# Mutations in a 71-residue minibinder against an NTP pyrophosphohydrolase

A tryptophan marks one edge of this site, an aromatic side chain with an aspartate right beside it. It belongs to an NTP pyrophosphohydrolase from Actinomycetaceae, of which the sequence here may be only one domain. No experiment stands behind what follows: structures and effects alike are computed, and each effect is called from how well a prediction model rates the interface.

Target sequence: MGVQPLPEGIERLADLPDDDPEQHRYMQAAGSELAMTIETRVPDPAYGYIHYVLAREPVVDPSRWVPFSWDNGSKELITVQLHPEEIFTGQQAVPVFRNYILNGQIPPAYLLRRLDI

Starting binder sequence: RRRFFILERLRIYRRRGAVIAEVRVLIPEADRVIDLRIRLRPDGTLEVSASRDGRDADVERDIVAFLLGTR

Folding the sequences together gives this model.
């Protein structure tokens, strides 16, 4: 039977059981207060989960990609390709985090692009 | 100089009318991993706890204020 992952805070910070769809419901962010990326994962009956990157406004040029990098503690920076609208300042990110924490939702004004991961 | 951070798997769940947010924060420059639990009670009271020790209390407070937009 083991440890109950819900309501036990410490066990909850560990990964959920592999067969619990809620293991695939979260938000992530990486970067700095100057610039960051925000991603969310949701469970999906057909695919197991769908993983998205957020945009703060509609992408003006879908063919334009800029590199975005952050330090994850390894030898090399992690670099991804993003549309410019998918990079948030800390001030721009706060409403996203606050609404996710308070309401469990990403406000509809934000756009989602599926990532194949 | 900007400081990089990672919010790893911010999860939300509800228990006994409270909203609980759990997240692992990585701060590579400081070689720190901080596990946070934020509990929002129905009356609006906020409780913050960390899974390790209290040495990072100022950093933890700053992260919570950032996440909730209260700084």
């Amino acid at each position: 039977m083991g440890v109950q992952p819900l309501p036990e805070g410490i066990e909850r910070l560990a990964d959920l059981p592999d067969d619990d769809p809620e293991q695939h419901r979260y938000m992530q962010a990486a970067g700095s207060e100057l610039a960051m990326t925000i991603e969310t994962r949701v469970p999906d009956p057909a695919y197991g989960y769908i993983h998205y990157v957020l945009a703060r406004e509609p992408v003006v040029d879908p063919s334009r990609w800029v590199p975005f990098s952050w330090d994850n503690g390894s030898k090399e920076l992690i670099t991804v390709q993003l549309h410019p609208e998918e990079i948030f300042t800390g001030q721009q990110a706060v409403p996203v985090f606050r609404n996710y924490i308070l309401n469990g939702q990403i406000p509809p004004a934000y756009l989602l692009r599926r990532l194949d991961i | 100089r900007r400081r990089f951070f990672i919010l790893e798997r911010l999860r939300i769940y509800r228990r006994r009318g409270a909203v609980i947010a759990e997240v692992r924060v990585l701060i590579p420059e400081a070689d720190r991993v901080i596990d946070l639990r934020i509990r929002l009670r129905p009356d609006g009271t906020l409780e913050v706890s960390a899974s390790r020790d209290g040495r990072d209390a100022d950093v933890e407070r700053d992260i919570v204020a950032f996440l909730l937009g209260t700084r």

The tryptophan is Trp70, and its neighbor is Asp71. In the starting model, binder Phe4 and Ile6 rest against Trp70. Binder Phe5, Leu7 and Leu10 form backbone hydrogen bonds with the target's Gly31, Ala29 and Met27, so the two chains pair along a strand. Beside that strand, the target's helical residues Phe97, Tyr100 and Ile101 offer a greasy surface to binder Leu10, Ile12, Phe66 and Leu67. The starting design is the first baseline, and each round mutates the baseline of the moment.

## Round 1: R3L/L10A/Y13K/F66N

Binder Leu10 sits on a strand against the target's Met27, Tyr100 and Ile101. Phe66, on the binder's helix, lies among the target's Met36, Gly90, Val94 and Phe97. Arg3 only grazes the loop at Gly31 to Glu33, and Tyr13 has no steady contact.

The mutant falls far behind in the prediction, and the baseline stays. The model no longer settles on a trustworthy placement, so there are no new contacts to read. A likely reason is that L10A and F66N together strip greasy bulk from the center of the interface.

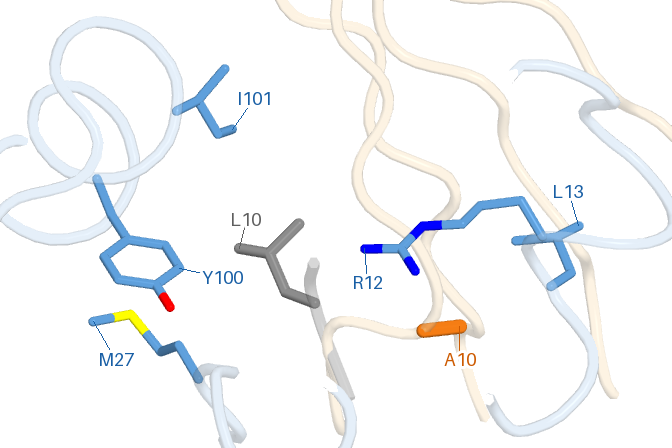
L10A, with the variant laid onto the earlier design's pose: old side chain gray, new one orange, and target residues including Met27, Tyr100 and Ile101 blue. Each close-up shows one of several predicted models, with close polar atoms joined by dashes; the description keeps to bonds found in a majority of the models.

## Round 2: R9Q/I12L/R14Q/R15K

Binder Arg9 lies against the target's Tyr26, and Ile12 against Tyr100 and Ile101. Arg14 grazes Leu102 to Gly104, while Arg15 touches nothing steadily.

Predicted affinity falls sharply, so the baseline is unchanged. The binder takes a different pose, in which Leu12 reaches Phe97, Tyr100 and Ile101, Gln14 bonds with Arg25 and Tyr100, and Lys15 meets Glu11. Gln9 merely brushes Gln28 and Ala29. These contacts look richer, not poorer, so they do not explain the drop.

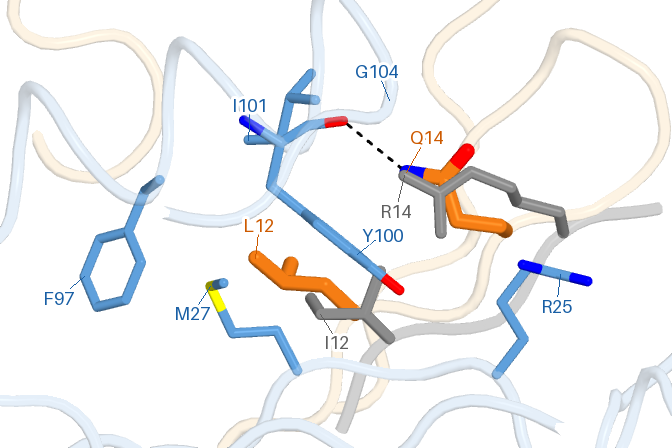
I12L and R14Q, with the old binder laid onto the new pose, near target residues including Met27, Phe97, Tyr100 and Ile101.

## Round 3: R11Q/L67Y

The side chain of binder Arg11 hydrogen-bonds to the backbone of the target's Gln23 and lies against Tyr26. Leu67, on the binder's helix, covers Phe97 and Ile101 and pairs through its backbone with Arg98.

The pair is much less likely to bind, by the model, and is not carried forward. No dependable pose remains. Losing the long, charged arginine and placing a bulkier, partly polar tyrosine on a greasy patch may both contribute; the round cannot separate them.

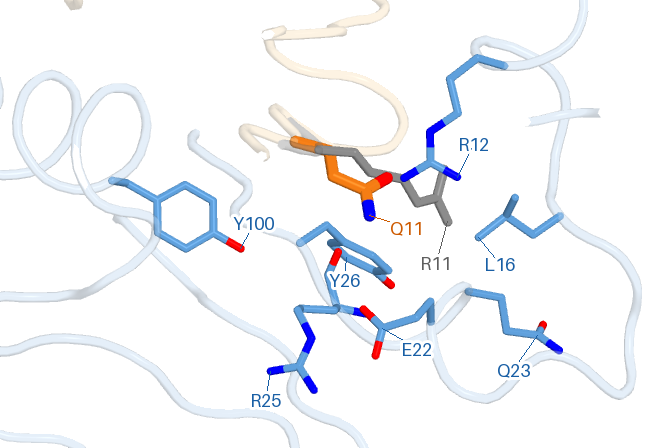
R11Q, with the variant laid onto the earlier design's pose, near target residues including Gln23, Tyr26 and Tyr100.

## Round 4: L7F/L10S/Y13F/G69I

Binder Leu7 pairs through its backbone with the target's Ala29 and touches Phe97. Leu10 holds its place against Met27, Tyr100 and Ile101. Tyr13 has no steady contact, and Gly69 just brushes Val94.

These four mutations are expected to hurt badly, and the baseline stands. Again the placement is lost. The small, polar serine of L10S is a plausible contributor, since it would sit among greasy target side chains, but L7F and the others changed with it.

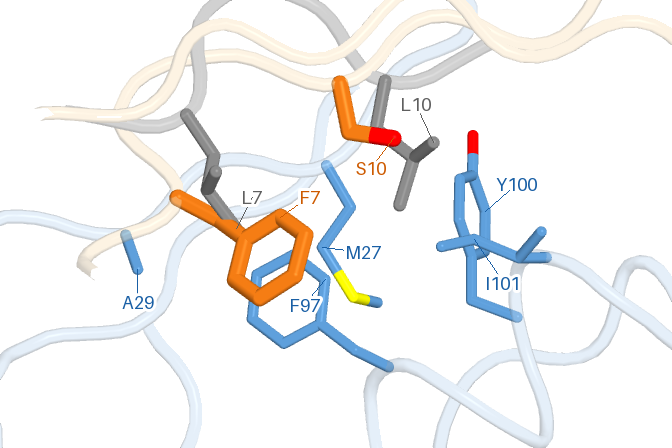
L7F and L10S, near the target's Met27, Ala29, Phe97, Tyr100 and Ile101.

## Round 5: R14W/V19F

Binder Arg14 grazes the target's Leu102 to Gly104, and Val19, on a neighboring strand, lightly meets Ile101.

The double mutant comes out far behind in the prediction, leaving the baseline in place. The pose changes: Trp14 has no steady contact, although Phe19 does rest against Ile101. Two large aromatics may simply be too bulky for the original arrangement.

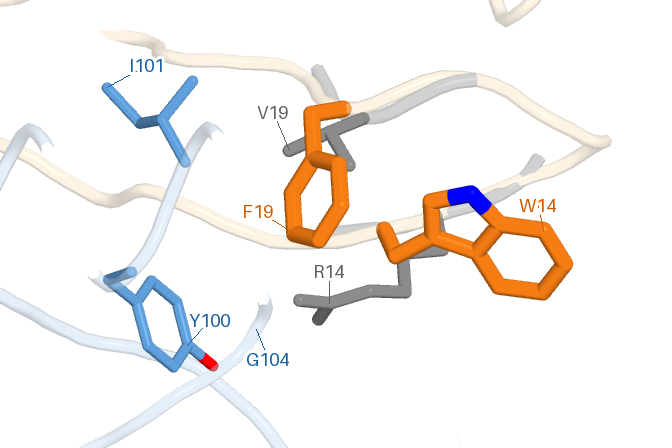
R14W and V19F, with the old binder laid onto the new pose, near the target's Tyr100, Ile101 and Gly104.

## Round 6: L7V/R37K

Binder Leu7 has its backbone bond to the target's Ala29 and its contact with Phe97. Arg37 is marginal, grazing Pro7.

Predicted affinity is essentially level with the baseline, which is kept. Val7 keeps the backbone bond and the contact with Ala29 but gives up Phe97; Lys37 grazes Glu11 instead. Valine is shorter but still greasy, which may be why the strand tolerates it.

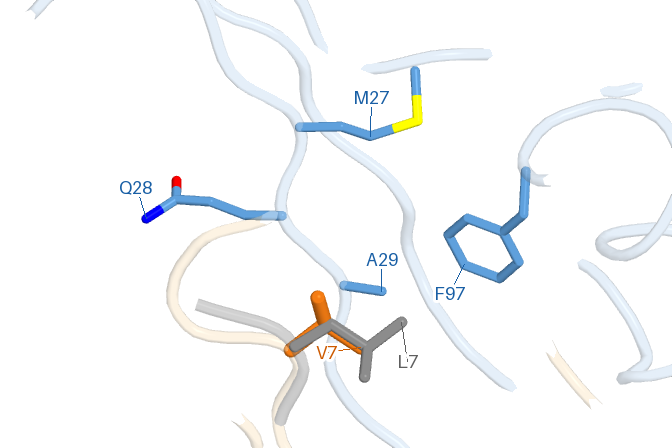
L7V, near the target's Met27, Gln28, Ala29 and Phe97.

## Round 7: R9E/P28D/R37A/G69E

Binder Arg9 lies against the target's Tyr26, and Pro28 covers Asp71, Asn72 and Gly73. Arg37 and Gly69 only graze Pro7 and Val94.

The combination comes out behind in the prediction, though not as far as the collapsed variants, and it is dropped. Glu9 scarcely meets Ala29, and Asp28 and Glu69 have no steady contact. The pose shifts, and binder Phe5 loses its backbone bond to Gly31. Adding three acids while the target presents Asp71 may well be unfavorable.

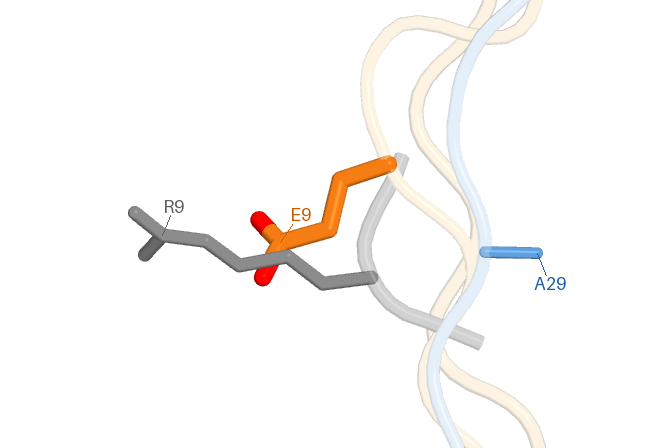
R9E, with the old binder laid onto the new pose, near the target's Ala29.

## Round 8: L46V/S49L

Both residues sit on a binder strand away from the interface, and neither has a steady contact with the target.

The pair comes out ahead in the prediction and becomes the new baseline. Val46 and Leu49 still touch nothing on the target, but the pose shifts. Binder Ile12 now reaches the target's Val3, Arg14 pairs through its backbone with Gln4, and Arg15 forms a salt bridge with Glu11. Ala21 loses Ile101, and Leu67 loses its bond to Arg98. How two distant mutations cause this is not visible in the contacts.

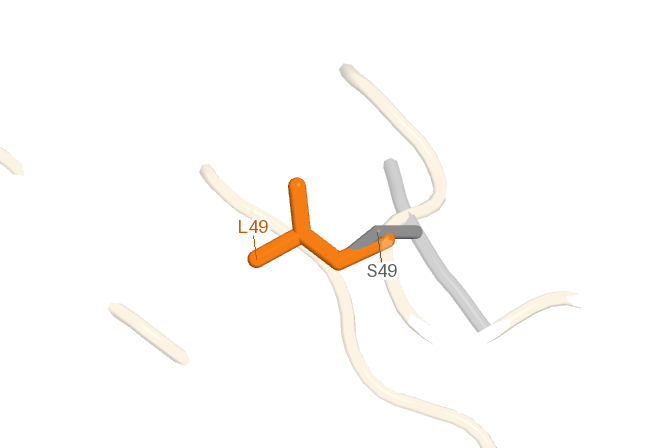
S49L, with no target residue close enough to be drawn.

## Round 9: I12S/F66I

In the new baseline, binder Ile12 touches the target's Val3, Tyr100 and Ile101, while Phe66 is still held by Met36, Gly90, Val94 and Phe97.

Binding is predicted to be much weaker, so the baseline from L46V/S49L remains. In a different pose, Ser12 grazes Leu102, and Ile66 brushes Glu33 and Val94. Serine is small and polar, a poor match for that greasy surface; the share owed to F66I is unclear.

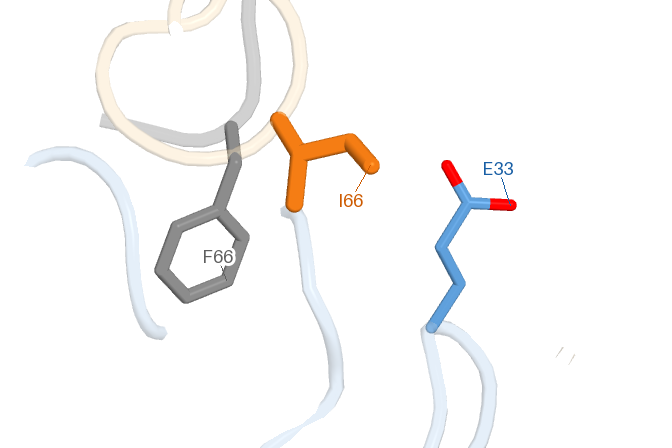
F66I, with the old binder laid onto the new pose, near the target's Glu33.

## Round 10: V19I/A50S/A57R/F66L

Binder Val19 touches the target's Val3, and Phe66 fills its place by Met36, Gly90, Val94 and Phe97. Ala50 and Ala57 face no target residue.

The set is expected to help, and all four mutations are carried forward in the new baseline. Ile19 adds Ile101 and Leu102 to Val3. Leu66 keeps Met36, Gly90 and Phe97 but lets go of Val94. Ala21 and Leu67 regain Ile101 and Arg98. Isoleucine's extra greasy bulk may help, but no variant isolates it.

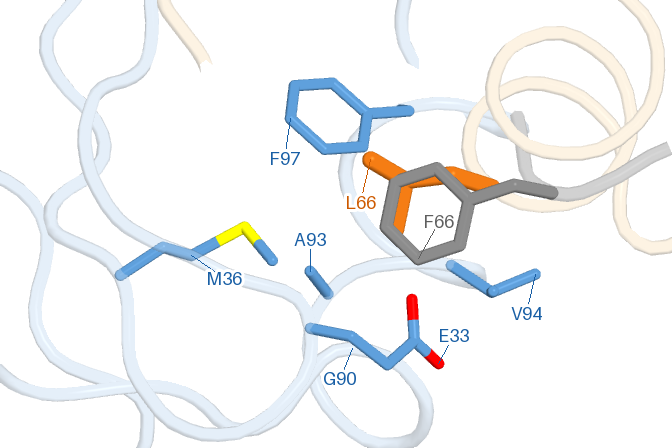
F66L, near target residues including Met36, Gly90, Val94 and Phe97.

## Round 11: F4M/R15K/P28G/L66N

Binder Phe4 rests against the target's Gly31, Trp70 and Asp71, and Pro28 against Asp71 and Asn72. Arg15 holds its salt bridge to Glu11, and Leu66 touches Met36, Gly90 and Phe97.

By the model, this variant is far less likely to bind, and the baseline holds. In a different pose, Met4, Gly28 and Asn66 have no steady contact, while Lys15 moves to Leu13, Leu16 and Glu22. Losing an aromatic beside Trp70 and a greasy residue at 66 probably both cost something.

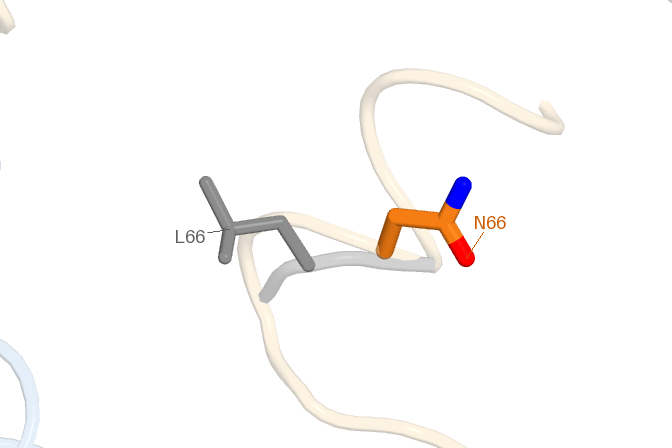
L66N, with the old binder laid onto the new pose and no target residue close enough to be drawn.

## Round 12: E22R/L66F

Binder Glu22 just grazes the target's Arg12 and Leu13. Leu66 sits by Met36, Gly90 and Phe97.

Predicted affinity falls plainly, and the baseline stays. Yet Arg22 gains a salt bridge with Asp15 and a hydrogen bond to the backbone of Leu13, and Phe66 recovers Val94. Against that, binder Arg11 loses Leu13 and its bond to the Gln23 side chain, and Ile19 loses Val3. The contacts do not settle why the losses outweigh the gains.

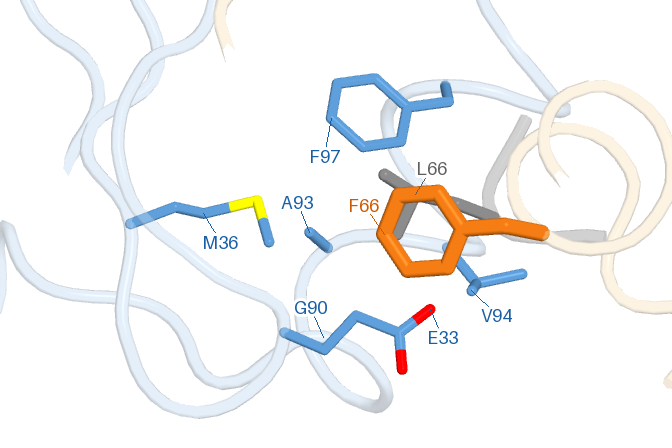
L66F, near target residues including Met36, Gly90, Val94 and Phe97.

## Round 13: Y13K/R14Q/P28Y/L66Q

Binder Tyr13 now rests against the target's Leu6 and Leu13. Arg14 pairs through its backbone with Gln4, and its side chain bonds to the backbone of Val3. Pro28 covers Asp71 and Asn72, and Leu66 keeps its greasy place.

The variant drops far behind in the prediction and is set aside. No reliable pose survives. Polar groups replace greasy contact at both 13 and 66, a likely though unseparated cause.

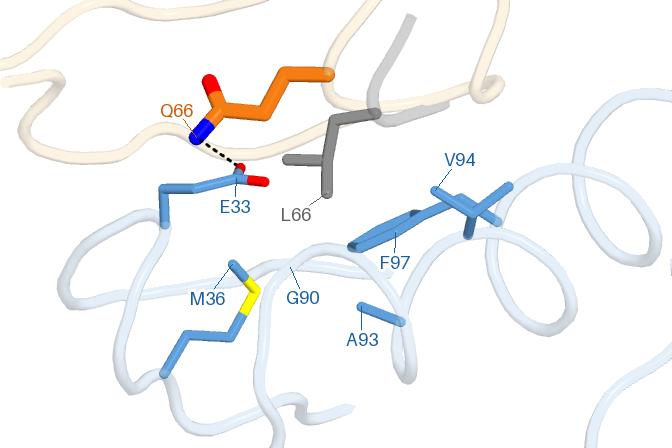
L66Q, near target residues including Met36, Gly90, Val94 and Phe97.

## Round 14: I6V/R9Y/R55P/L66F

Binder Ile6 touches the target's Trp70 and Asn72. Arg9 lies on Tyr26 but close to the like-charged Arg41. Arg55 has no steady contact, and Leu66 sits by Met36, Gly90 and Phe97.

These mutations are expected to hurt, so the baseline is unchanged. Val6 loses Trp70, Tyr9 keeps Tyr26, and Phe66 makes the same contacts as leucine. Elsewhere, the bonds from Arg11 to the backbone of Gln23 and from Leu67 to Arg98 disappear. The shorter valine may explain the lost touch on Trp70, but not necessarily the whole decline.

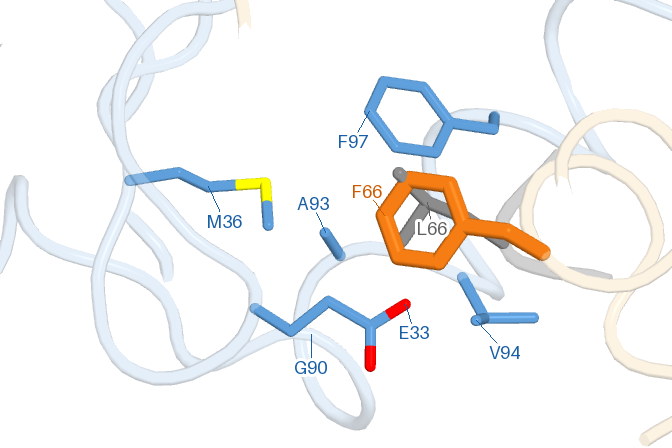
L66F, in this combination, near target residues including Met36, Gly90, Val94 and Phe97.

## Round 15: R2N/F4E/V33T/I63M

Binder Arg2 touches the target's Leu34, and Phe4 rests on Gly31, Trp70 and Asp71. Val33 and Ile63 do not face the target.

Predicted affinity falls steeply, and the baseline is retained. None of the four new residues has a steady contact, and the shifted pose costs Phe5 its backbone bond to Gly31. Glutamate trades an aromatic for a negative charge near Asp71, which is a probable source of trouble.

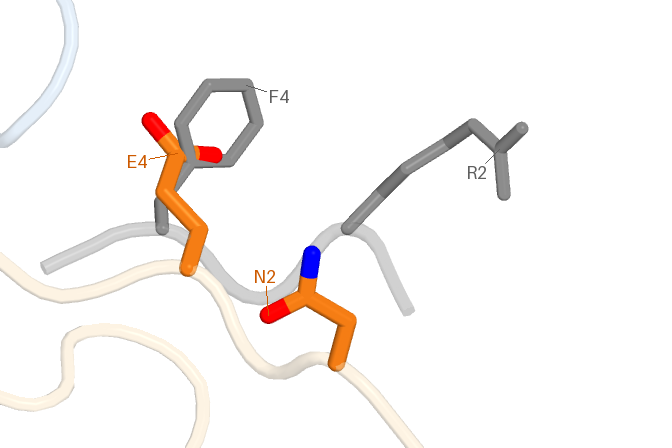
F4E and R2N, with the old binder laid onto the new pose and no target residue close enough to be drawn.

## Round 16: R3V/R9E/L10G/L66S

Binder Arg3 grazes the target's Gly31 and Ser32, and Arg9 lies on Tyr26 near Arg41. Leu10 is in its place against Met27, Tyr100 and Ile101, and Leu66 by Met36, Gly90 and Phe97.

The variant is much less likely to bind, by the model, and the baseline stands. No trustworthy pose is found. Glycine and serine remove most of the greasy bulk at 10 and 66, which probably matters.

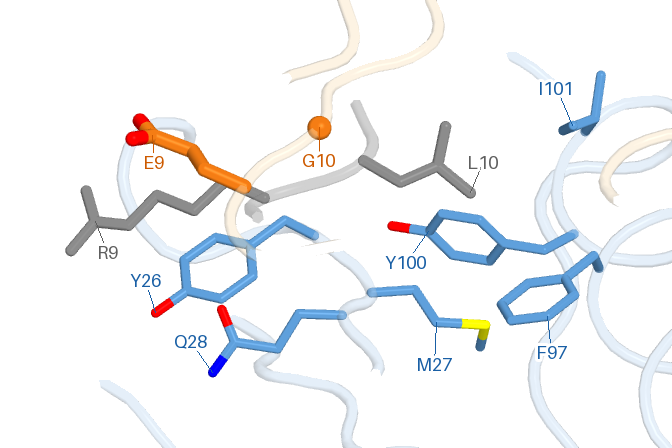
L10G and R9E, with the variant laid onto the earlier design's pose, near target residues including Tyr26, Met27, Tyr100 and Ile101.

## The final design

The best design is the baseline set in round 10, carrying V19I/L46V/S49L/A50S/A57R/F66L. It is predicted to bind far better than the starting design, with a confidently modelled interface.

Final binder sequence: RRRFFILERLRIYRRRGAIIAEVRVLIPEADRVIDLRIRLRPDGTVEVLSSRDGRDRDVERDIVALLLGTR

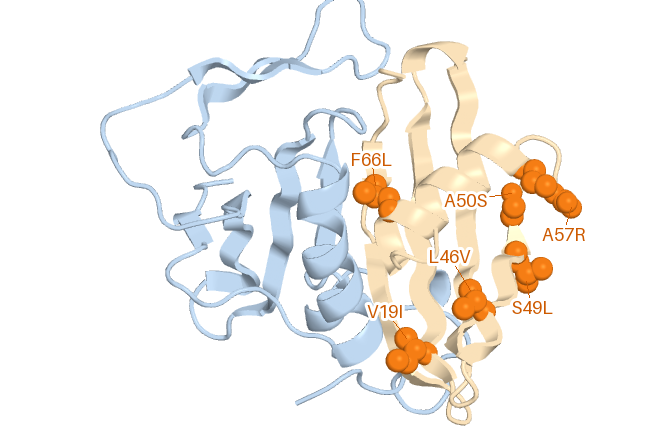
The whole final complex, with the target pale blue, the binder pale orange, and the side chains that differ from the start shown as orange spheres.

## What this target wants from a binder

Every round combined mutations, so these lessons are what the predictions favor, not isolated effects.

The center wants greasy side chains. Leucine at binder position 10 meets Met27, Tyr100 and Ile101, and every round replacing it with alanine, serine or glycine fares far worse. Position 66 suits leucine or phenylalanine: leucine is in the best design, though phenylalanine's return always came with other mutations. Asparagine, glutamine and serine there appear only in steep losses, as does isoleucine. At 12, isoleucine is the safe choice; at 19, isoleucine accompanies a gain and phenylalanine a loss. At 7, valine seems tolerable.

The edge by Trp70 and Asp71 favors phenylalanine at 4, isoleucine at 6 and proline at 28. Acids at 4 or 28 are best avoided.

Arginines serve the polar rim: 11 bonds with Gln23, 14 with Val3, and 15 with Glu11. Replacements at 11 and 14 appear only in large losses. Arginine at 9 also remains the favored choice, despite its closeness to Arg41.

Finally, residues away from the interface deserve attention: L46V/S49L touches nothing on the target, yet accompanies a predicted gain.